# Tuning an antibody Fv against the MGS-like domain of carbamoyl phosphate synthase

The starting design was an antibody Fv seated against helices of its target, the MGS-like domain of the carbamoyl phosphate synthase large chain from Saccharolobus islandicus. All structures and binding effects here were computed, not measured, and may be mistaken.

Target sequence: NRIPNKNGIALVYGDKNLDYLKDTAVNLVKFGLTVYSISELPLQGIETIDKTKAEELVRAKKVEIVVTDGYLKKFDYNIRRTAVDYNIPVILNGRLGYEVSKAFLDYDSLTFFEISEYGGGI

Starting design: VH: QVQLQESGPGLVKPSQTLSLTCSFSGFSLSTSDIAVGWIRQPSGKGLEWLAHISSDGSTSYNPSLKSRLTISKDTSKNQVSLKITSVTAADTAVYFCARLLERFKILDSWGQGTLVTVSS VL: DIQMTQSTSSLSASVGDRVTITCRASQSVGYDLNWYQQKPGKAVKLLIYWRSRLQSGVPSRFSGSGSGTDYTLTISSLQQEDFATYFCQQMDSYPWTFGQGTKLEIK

Here is the predicted structure of the unmutated complex.
Amino acid sequence: NRIPNKNGIALVYGDKNLDYLKDTAVNLVKFGLTVYSISELPLQGIETIDKTKAEELVRAKKVEIVVTDGYLKKFDYNIRRTAVDYNIPVILNGRLGYEVSKAFLDYDSLTFFEISEYGGGI
Amino acid sequence: QVQLQESGPGLVKPSQTLSLTCSFSGFSLSTSDIAVGWIRQPSGKGLEWLAHISSDGSTSYNPSLKSRLTISKDTSKNQVSLKITSVTAADTAVYFCARLLERFKILDSWGQGTLVTVSS
Amino acid sequence: DIQMTQSTSSLSASVGDRVTITCRASQSVGYDLNWYQQKPGKAVKLLIYWRSRLQSGVPSRFSGSGSGTDYTLTISSLQQEDFATYFCQQMDSYPWTFGQGTKLEIK
Repeated sequence: NRIPNKNGIALVYGDKNLDYLKDTAVNLVKFGLTVYSISELPLQGIETIDKTKAEELVRAKKVEIVVTDGYLKKFDYNIRRTAVDYNIPVILNGRLGYEVSKAFLDYDSLTFFEISEYGGGI
Repeated sequence: QVQLQESGPGLVKPSQTLSLTCSFSGFSLSTSDIAVGWIRQPSGKGLEWLAHISSDGSTSYNPSLKSRLTISKDTSKNQVSLKITSVTAADTAVYFCARLLERFKILDSWGQGTLVTVSS
Repeated sequence: DIQMTQSTSSLSASVGDRVTITCRASQSVGYDLNWYQQKPGKAVKLLIYWRSRLQSGVPSRFSGSGSGTDYTLTISSLQQEDFATYFCQQMDSYPWTFGQGTKLEIK
């Protein structure tokens, strides 16, 4: 169970399952991440950066998670490859991205109670 | 700069239909995740969500009042209207409209409210 | 329906005081908890959204927190303009519901 750093960045972009991608972006903002889409594949209501800047942020280890959907092939290869090389989670399905982002919010909401009970008993 | 303003009749007799209009500026009800909703506050009481209408025309209503409520919009006039049928004294309240950032679940800008009194 | 309860209807305090206003939900509402400020004759003002996020233009003395079913709004150093009524609201589940309000009065 890998939980992103709340001061980090998420990249959310793609050309399929757009409502799922948008809902994912909102959940990740709620969780505390700064969320960008890519200007060539904008998601309405989500701030964009260009692809070159996104690649730079991934190389600088500022990105905590990448969520995309669609058969983008060469377009986002450098983003995906660099993220994998740095063990940054890459989710290639908007529906899965949405479920993962929902789980982050649910986990964050319950962490105190579960960790406290687990660690020592009452 | 986002602004909303309510207008209404002030006084309505029991059993009549209450009609309210929200006029707004600084945003549009185009095809985005924007909606406009109505909230009311009876004297000395809490706030009650009534309804909202989305940019795509879909509507949501408080189930306890749904049979008496109709919300509609006129996108070209930047207006949203609410009708409440068969009013009683219990409908006496200050009525507010507000912008809803629907996907974000935030009522981020409100009007000043308009008082509607139901009295014979 | 999710019931939102503000057990304190009125609270007296002095300028400079630290004030905490509480709100309890009948079930967890997660991040979908907002706080509003209401003064007579004025538009209701959003203060805190998503439980703890400060709305643009709201002074940093306001903060929100919460976990489980218990949520709080804190004013770290009360100012003259903060005397108002404060409402919590959940938007987790329809119908969206508000607390009854806590009126903050000058001592």

Binder residues are marked HC (heavy chain) or LC (light chain), and unmarked residues belong to the target. Numbering runs sequentially along each chain and follows no antibody scheme.

In CDR-H3, HC Arg103 formed salt bridges with Asp19 and Asp23 and lay against Val26 and the like-charged Lys22. HC Phe104 also rested on Val26. In CDR-L1, LC Tyr31 touched Lys30 and Leu105 and hydrogen-bonded to Asp108, while LC Asp32 paired with Lys30. In CDR-L2, LC Trp50 covered Val29 and Lys30, and LC Arg53 hydrogen-bonded to the Val29 backbone.

## 1. HC S60D + LC W96S

The HC S60D + LC W96S mutant was predicted to bind far less avidly than the starting design. Neither original residue, in CDR-H2 and CDR-L3 respectively, had steadily touched the target, yet the variant could not be placed reliably. The contacts did not explain this, though losing a large tryptophan may have disturbed loop support. The start remained the working design.

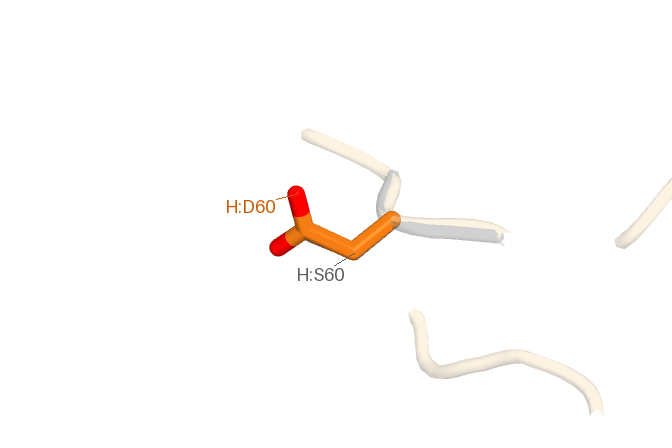
HC S60D, with the old binder overlaid on the new pose and no target residue near enough to draw; close-ups show old side chains gray, new ones orange and target residues blue. In every panel, a dashed line is a polar contact in that particular model; the text counts only contacts that most of the models share.

## 2. LC Y31H + LC D32W

With LC Y31H + LC D32W in place, the binder was modelled to bind much more loosely, and the pair was dropped. No dependable pose emerged. Tryptophan could not reproduce the salt bridge to Lys30, and the shorter histidine may not have reached Leu105 and Asp108. Either substitution could have been responsible.

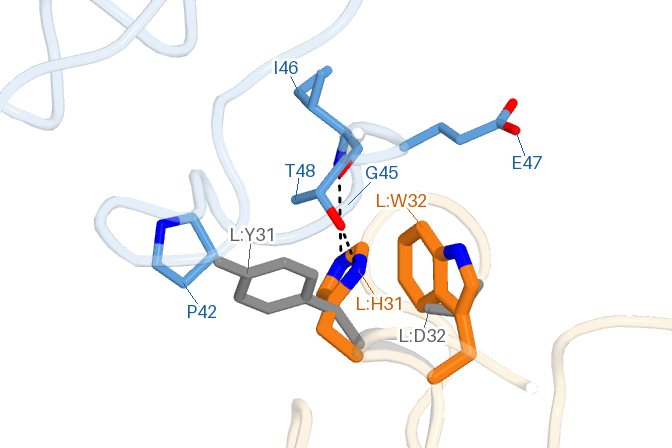
LC Y31H + LC D32W, with the old binder overlaid on the new pose, beside target Pro42, Gly45, Ile46, Glu47 and Thr48.

## 3. LC R53H

For LC R53H, predicted binding was about on par with the working design, which was retained. The Fv took a different pose, in which histidine lay against Asp19 and Asp23 and hydrogen-bonded to the latter. The arginine's bond to the Val29 backbone therefore seemed dispensable, although the new pose blurred the comparison.

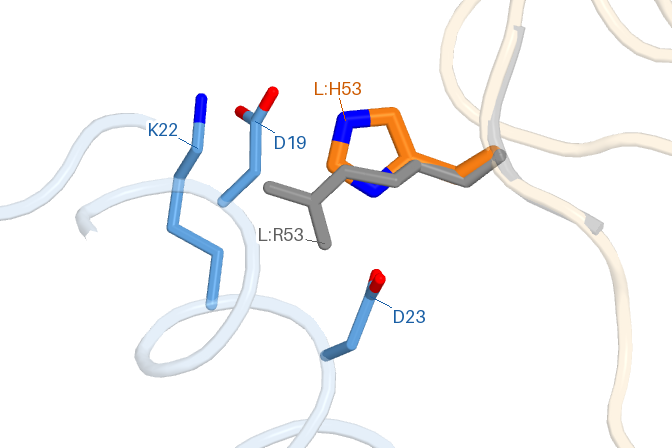
LC R53H, with the old binder overlaid on the new pose, near target Asp19, Lys22 and Asp23.

## 4. HC R103Y

HC R103Y was expected to leave affinity essentially intact and was not kept. Tyrosine gave up the salt bridges to Asp19 and Asp23, but hydrogen-bonded to Asp19 and packed against Lys22, Asp23 and Leu43. As the pose shifted, CDR-H1 reached Lys22, Pro42 and Leu43. These gains, with the removal of a positive charge beside Lys22, may have offset the lost ion pairs.

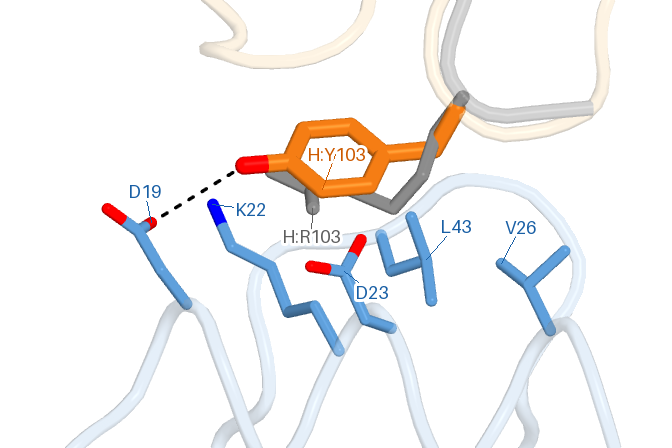
HC R103Y among target Asp19, Lys22, Asp23, Val26 and Leu43.

## 5. LC S52R

The LC S52R variant showed improved computed binding and became the working design. The CDR-L2 serine had made no lasting contact, whereas arginine reached Phe112, despite coming near the positive Lys6. The Fv also resettled, so that HC Ser32 hydrogen-bonded to Lys22 and touched Pro42, and HC Asp33 formed a salt bridge with Lys22. The benefit may have come from a larger side chain reseating the binder more than from its charge.

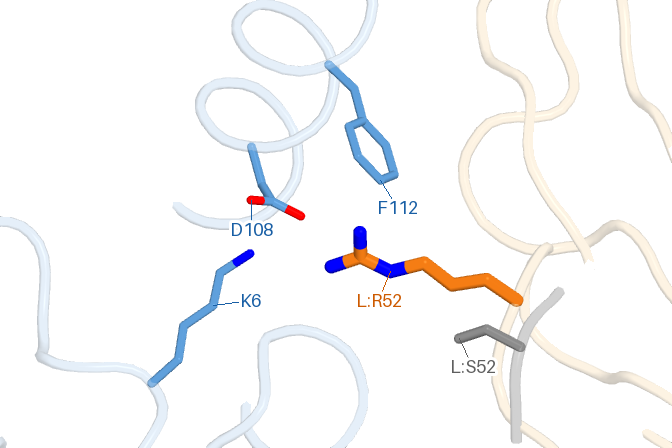
LC S52R with target Lys6, Asp108 and Phe112.

## 6. HC F104Y + LC Y31V

The HC F104Y + LC Y31V mutant was predicted to bind more avidly than the working design, and both substitutions were carried forward. HC Tyr104 kept the phenylalanine's packing on Val26 and Leu43, added Gln44 and Ile122, and hydrogen-bonded to the Gln44 backbone. Tyrosine suits such a spot, offering a ring to hydrophobic side chains and a hydroxyl to exposed backbone.

LC Val31 gave up the tyrosine's contacts with Leu105 and Asp108 and leaned on Lys30, while LC Arg51 gained a salt bridge with Asp108. Neither substitution could be credited alone.

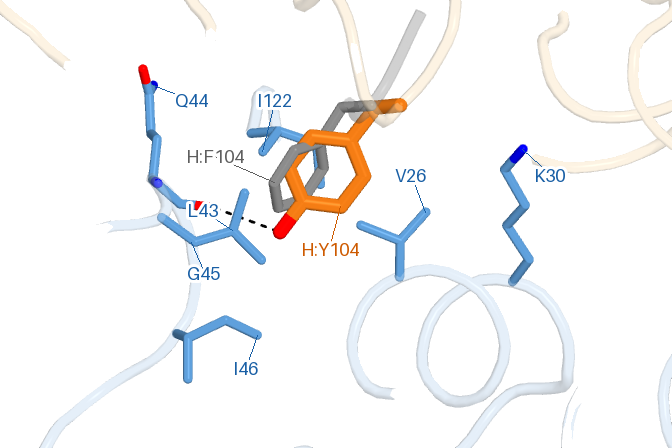
HC F104Y with target Val26, Leu43, Gln44, Ile122 and nearby residues.

## 7. LC W50F

Once LC W50F was introduced, the modelled binder held the target more loosely, so tryptophan stayed. Phenylalanine still covered Val29 and Lys30 but no longer reached Ile122. In the shifted pose, HC Leu101 also left Ile122, and HC Arg103 lost a bond to the Asp19 backbone. The broader indole probably filled this central site better, and new contacts from neighbouring CDR-L2 residues apparently did not compensate.

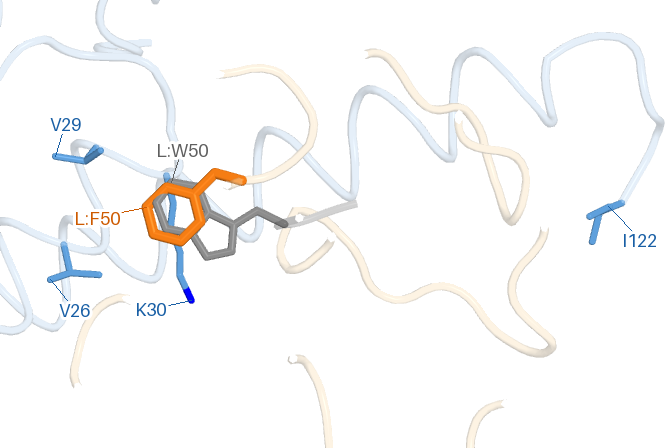
LC W50F beside target Val26, Val29, Lys30 and Ile122.

## 8. LC R52H

LC R52H came out roughly level with the working design in predicted affinity and was not adopted. By now the arginine formed a salt bridge with Glu117 while remaining near Lys6. Histidine made no persistent contact, but the Fv moved and LC Ser65 met Phe112 and Glu117. Losing an attraction and a repulsion together may have cost little.

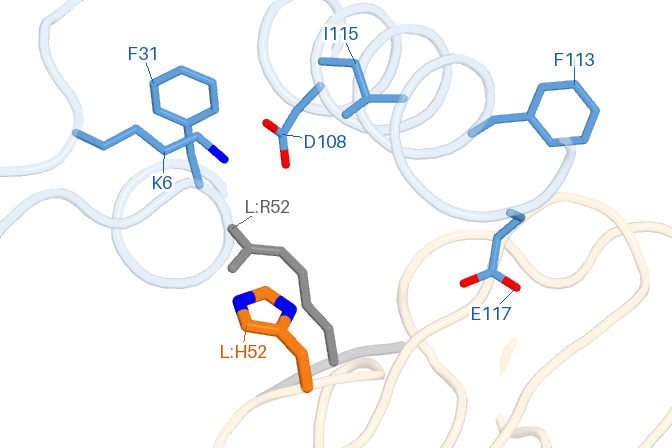
LC R52H with target Lys6, Phe31, Asp108, Phe113, Ile115 and Glu117.

## 9. LC R52K

LC R52K was expected to preserve affinity, and the working design stood. In a shifted pose, lysine remained close to Lys6 without bridging to Glu117, and LC Ser67 picked up Thr111. As with histidine, this suggested that the Glu117 salt bridge was not essential.

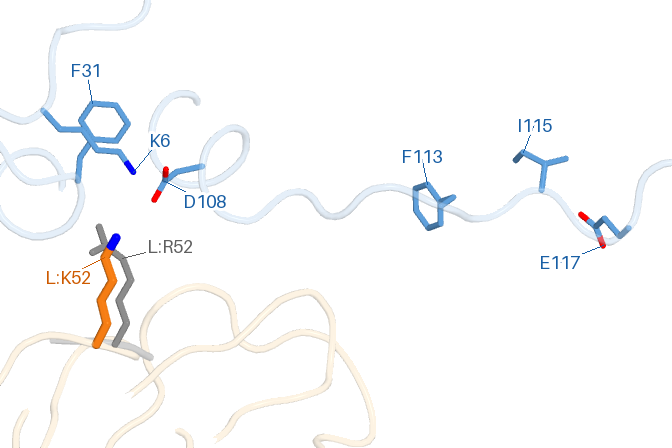
LC R52K with target Lys6, Phe31, Asp108, Phe113, Ile115 and Glu117.

## 10. HC R99S + LC R51H

The HC R99S + LC R51H variant showed reduced predicted binding and was set aside. HC Arg99 had only grazed Gln44 and Ile122, and serine made no steady contact. LC Arg51 had paired with Asp108 and rested on Ser109, whereas the shorter, mostly neutral histidine merely brushed Asp108. The lost salt bridge was a plausible cause, but the pose moved, and HC Arg99 might also have supported CDR-H3.

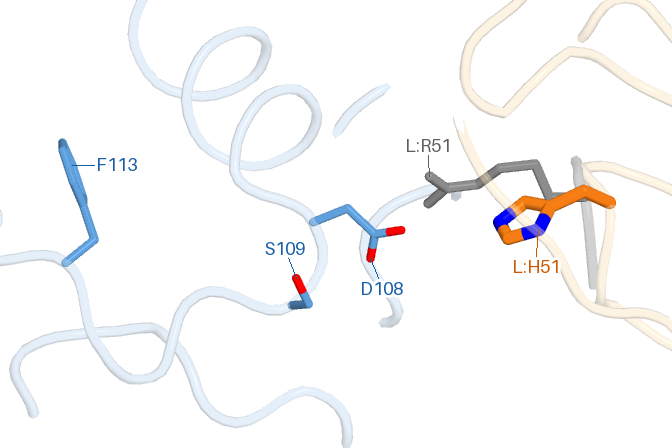
LC R51H near target Asp108, Ser109 and Phe113.

## 11. LC Y49V

The LC Y49V mutant was computed to bind more avidly and became the working design. This framework tyrosine had hydrogen-bonded to the Gly120 backbone, while valine only skimmed Gly121. The gains appeared nearby: LC Arg53 packed against Gly120, LC Leu54 made a backbone-to-backbone hydrogen bond with Gly121, and LC Gln55 bonded to the Ile122 backbone. Removing the bulky ring probably let the target's glycine-rich tail settle along CDR-L2.

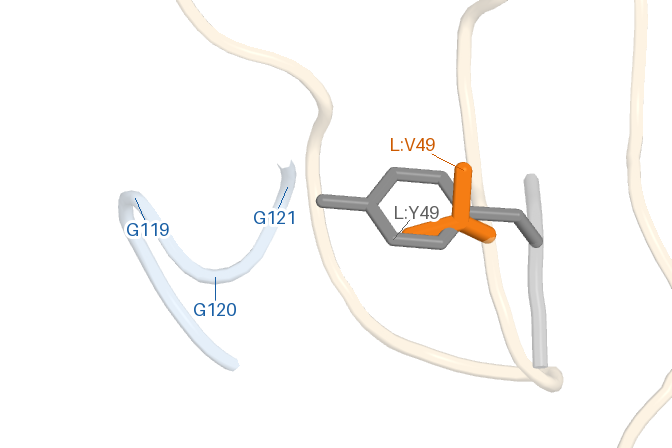
LC Y49V beside target Gly119, Gly120 and Gly121.

## 12. HC K105Q + LC W50L

With HC K105Q + LC W50L installed, predicted binding became far looser, and both were discarded. The variant had no trustworthy pose. HC Lys105 had scarcely reached Lys30, whereas LC Trp50 had spanned Val29, Lys30 and Ile122. Given the phenylalanine result, losing the indole was the likelier cause, though the pair did not isolate it.

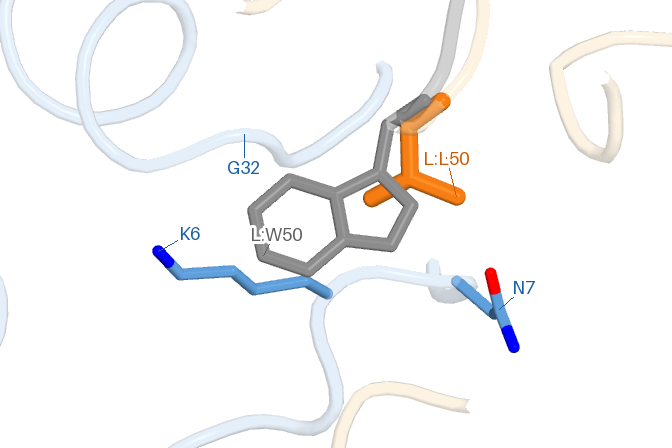
LC W50L, with the old binder overlaid on the new pose, near target Lys6, Asn7 and Gly32.

## 13. LC R52Y + LC R53N

For LC R52Y + LC R53N, the prediction was a looser binder, so the arginines stayed. LC Arg52 had by now bridged to Asp108 and Glu117, bonded to the Phe31 backbone and rested on Phe113; tyrosine only hydrogen-bonded to Lys6 and Asp108. LC Arg53 had paired with Glu117 and bonded to the backbones of Val29, Gly32 and Gly120; asparagine just grazed Lys30. Each arginine had earlier been replaceable alone, so removing both charges from this acidic patch may have been the problem.

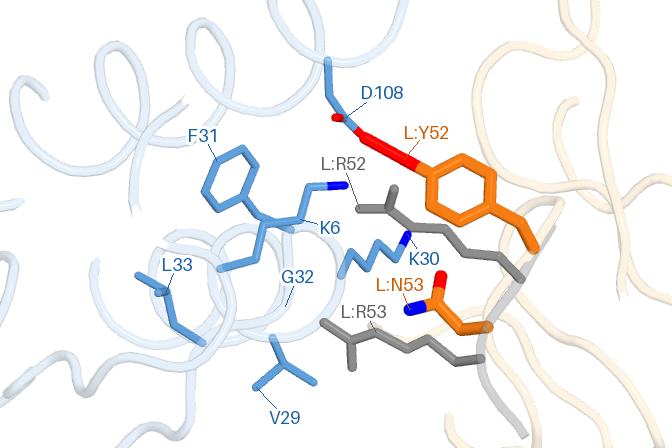
LC R52Y + LC R53N with target Lys6, Val29 through Leu33, and Asp108.

## 14. HC R103Y + HC Y104F

HC R103Y + HC Y104F was expected to lower affinity sharply and was rejected. HC Tyr103 again traded the Asp19 and Asp23 salt bridges for a hydrogen bond and packing. HC Phe104 kept Val26 and Val29 and gained Ile46, but lost Leu43, Ile122 and the Gln44 backbone bond. The shifted pose also separated HC Asp33 from Lys22. HC R103Y alone had been neutral, which pointed toward the missing hydroxyl, but that was in an earlier design, and the substitutions may have compounded each other.

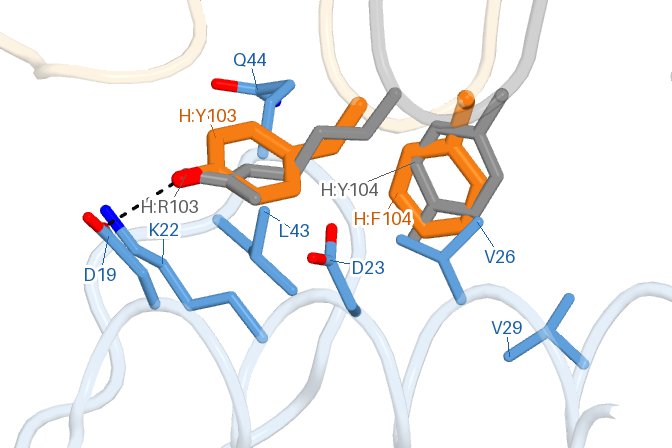
HC R103Y + HC Y104F among target Asp19, Lys22, Asp23, Val26, Val29, Leu43 and Gln44.

## 15. LC L54N

The LC L54N variant showed essentially unchanged modelled binding and was not carried forward. The backbone bond to Gly121 disappeared as the pose moved, and HC Leu101, HC Tyr104 and LC Trp50 all left Ile122, while HC Ile34 gained Gln44. Those tail contacts thus appeared exchangeable for contacts elsewhere.

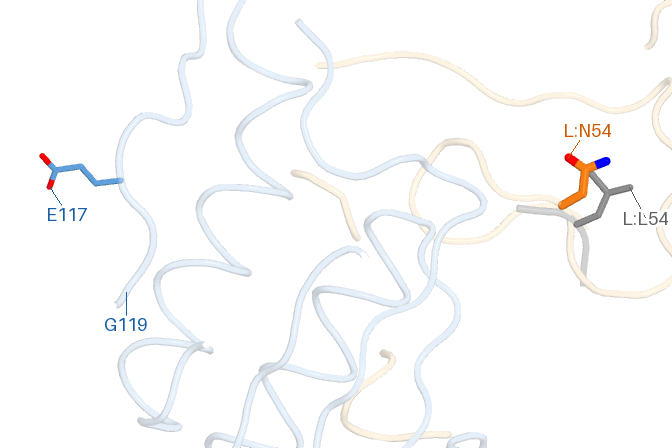
LC L54N near target Glu117 and Gly119.

## 16. HC S32E

The HC S32E mutant was predicted to bind much as the working design did, and serine was retained. Its hydrogen bonds from CDR-H1 to Lys22 and the Pro42 backbone gave way to a salt bridge with Lys22, while CDR-H3 lost some packing. Glutamate suited the lysine, but the exchange apparently brought no net gain.

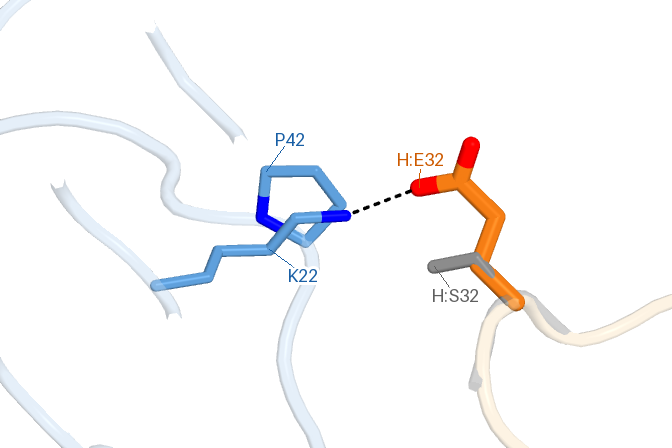
HC S32E with target Lys22 and Pro42.

## 17. HC S32F + LC R53K

After HC S32F + LC R53K, the binder was modelled to bind about as before, and neither was kept. Phenylalanine lay against Pro42 in place of the serine's hydrogen bonds. Lysine kept none of the arginine's contacts with Val29, Gly32, Glu117 or Gly120. In the shifted pose, new HC packing on Leu43 and Gln44 may have compensated, or the substitutions may have offset each other.

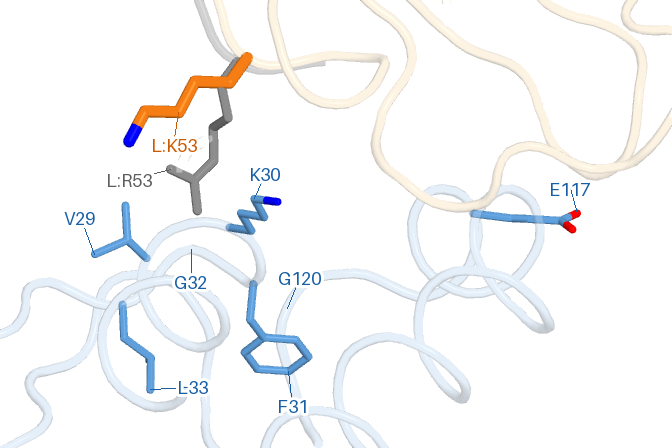
LC R53K with target Val29 through Leu33, Glu117 and Gly120.

## The best design and what the target wants

The best design was variant 11, carrying HC F104Y + LC Y31V + LC Y49V + LC S52R. It was predicted to bind far better than the start, with a confidently modelled interface.

Final design: VH: QVQLQESGPGLVKPSQTLSLTCSFSGFSLSTSDIAVGWIRQPSGKGLEWLAHISSDGSTSYNPSLKSRLTISKDTSKNQVSLKITSVTAADTAVYFCARLLERYKILDSWGQGTLVTVSS VL: DIQMTQSTSSLSASVGDRVTITCRASQSVGVDLNWYQQKPGKAVKLLIVWRRRLQSGVPSRFSGSGSGTDYTLTISSLQQEDFATYFCQQMDSYPWTFGQGTKLEIK

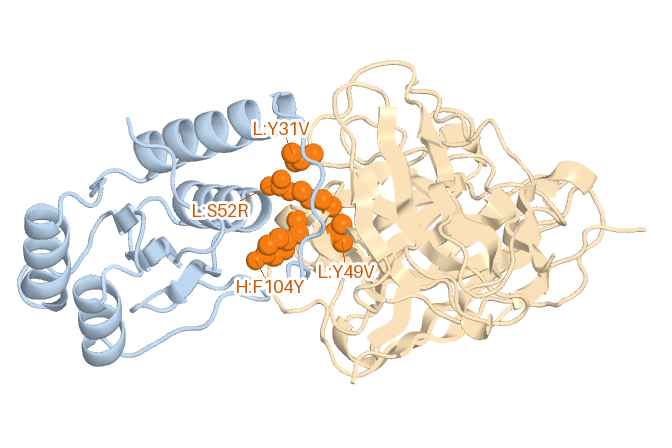
The whole final complex, with the target pale blue, the binder pale orange and side chains that differ from the start as orange spheres.

The predictions favored an aromatic centre: LC Trp50 over Val29 and Lys30, and HC Tyr104 on Val26, Val29 and Leu43 with a hydrogen bond to the Gln44 backbone. Around it they favored complementary charges, with HC Asp33 at Lys22, LC Asp32 at Lys30, and basic CDR-L2 residues facing Asp108 and Glu117. HC Arg103 served Asp19 and Asp23, although tyrosine was tolerated there in the starting design.

They also favored something larger than serine at LC position 52, and valine over tyrosine at LC position 49 beside the target's tail. Valine at LC position 31 was part of a favorable pair, while HC position 32 and LC positions 53 and 54 accepted some change.

The clearest thing to avoid was shrinking LC Trp50. On the less direct evidence of paired substitutions, the predictions also disfavored removing the HC Tyr104 hydroxyl, losing the charge of LC Asp32 or LC Arg51, neutralizing LC Arg52 and LC Arg53 together, and combining HC S60D with LC W96S away from the contact surface.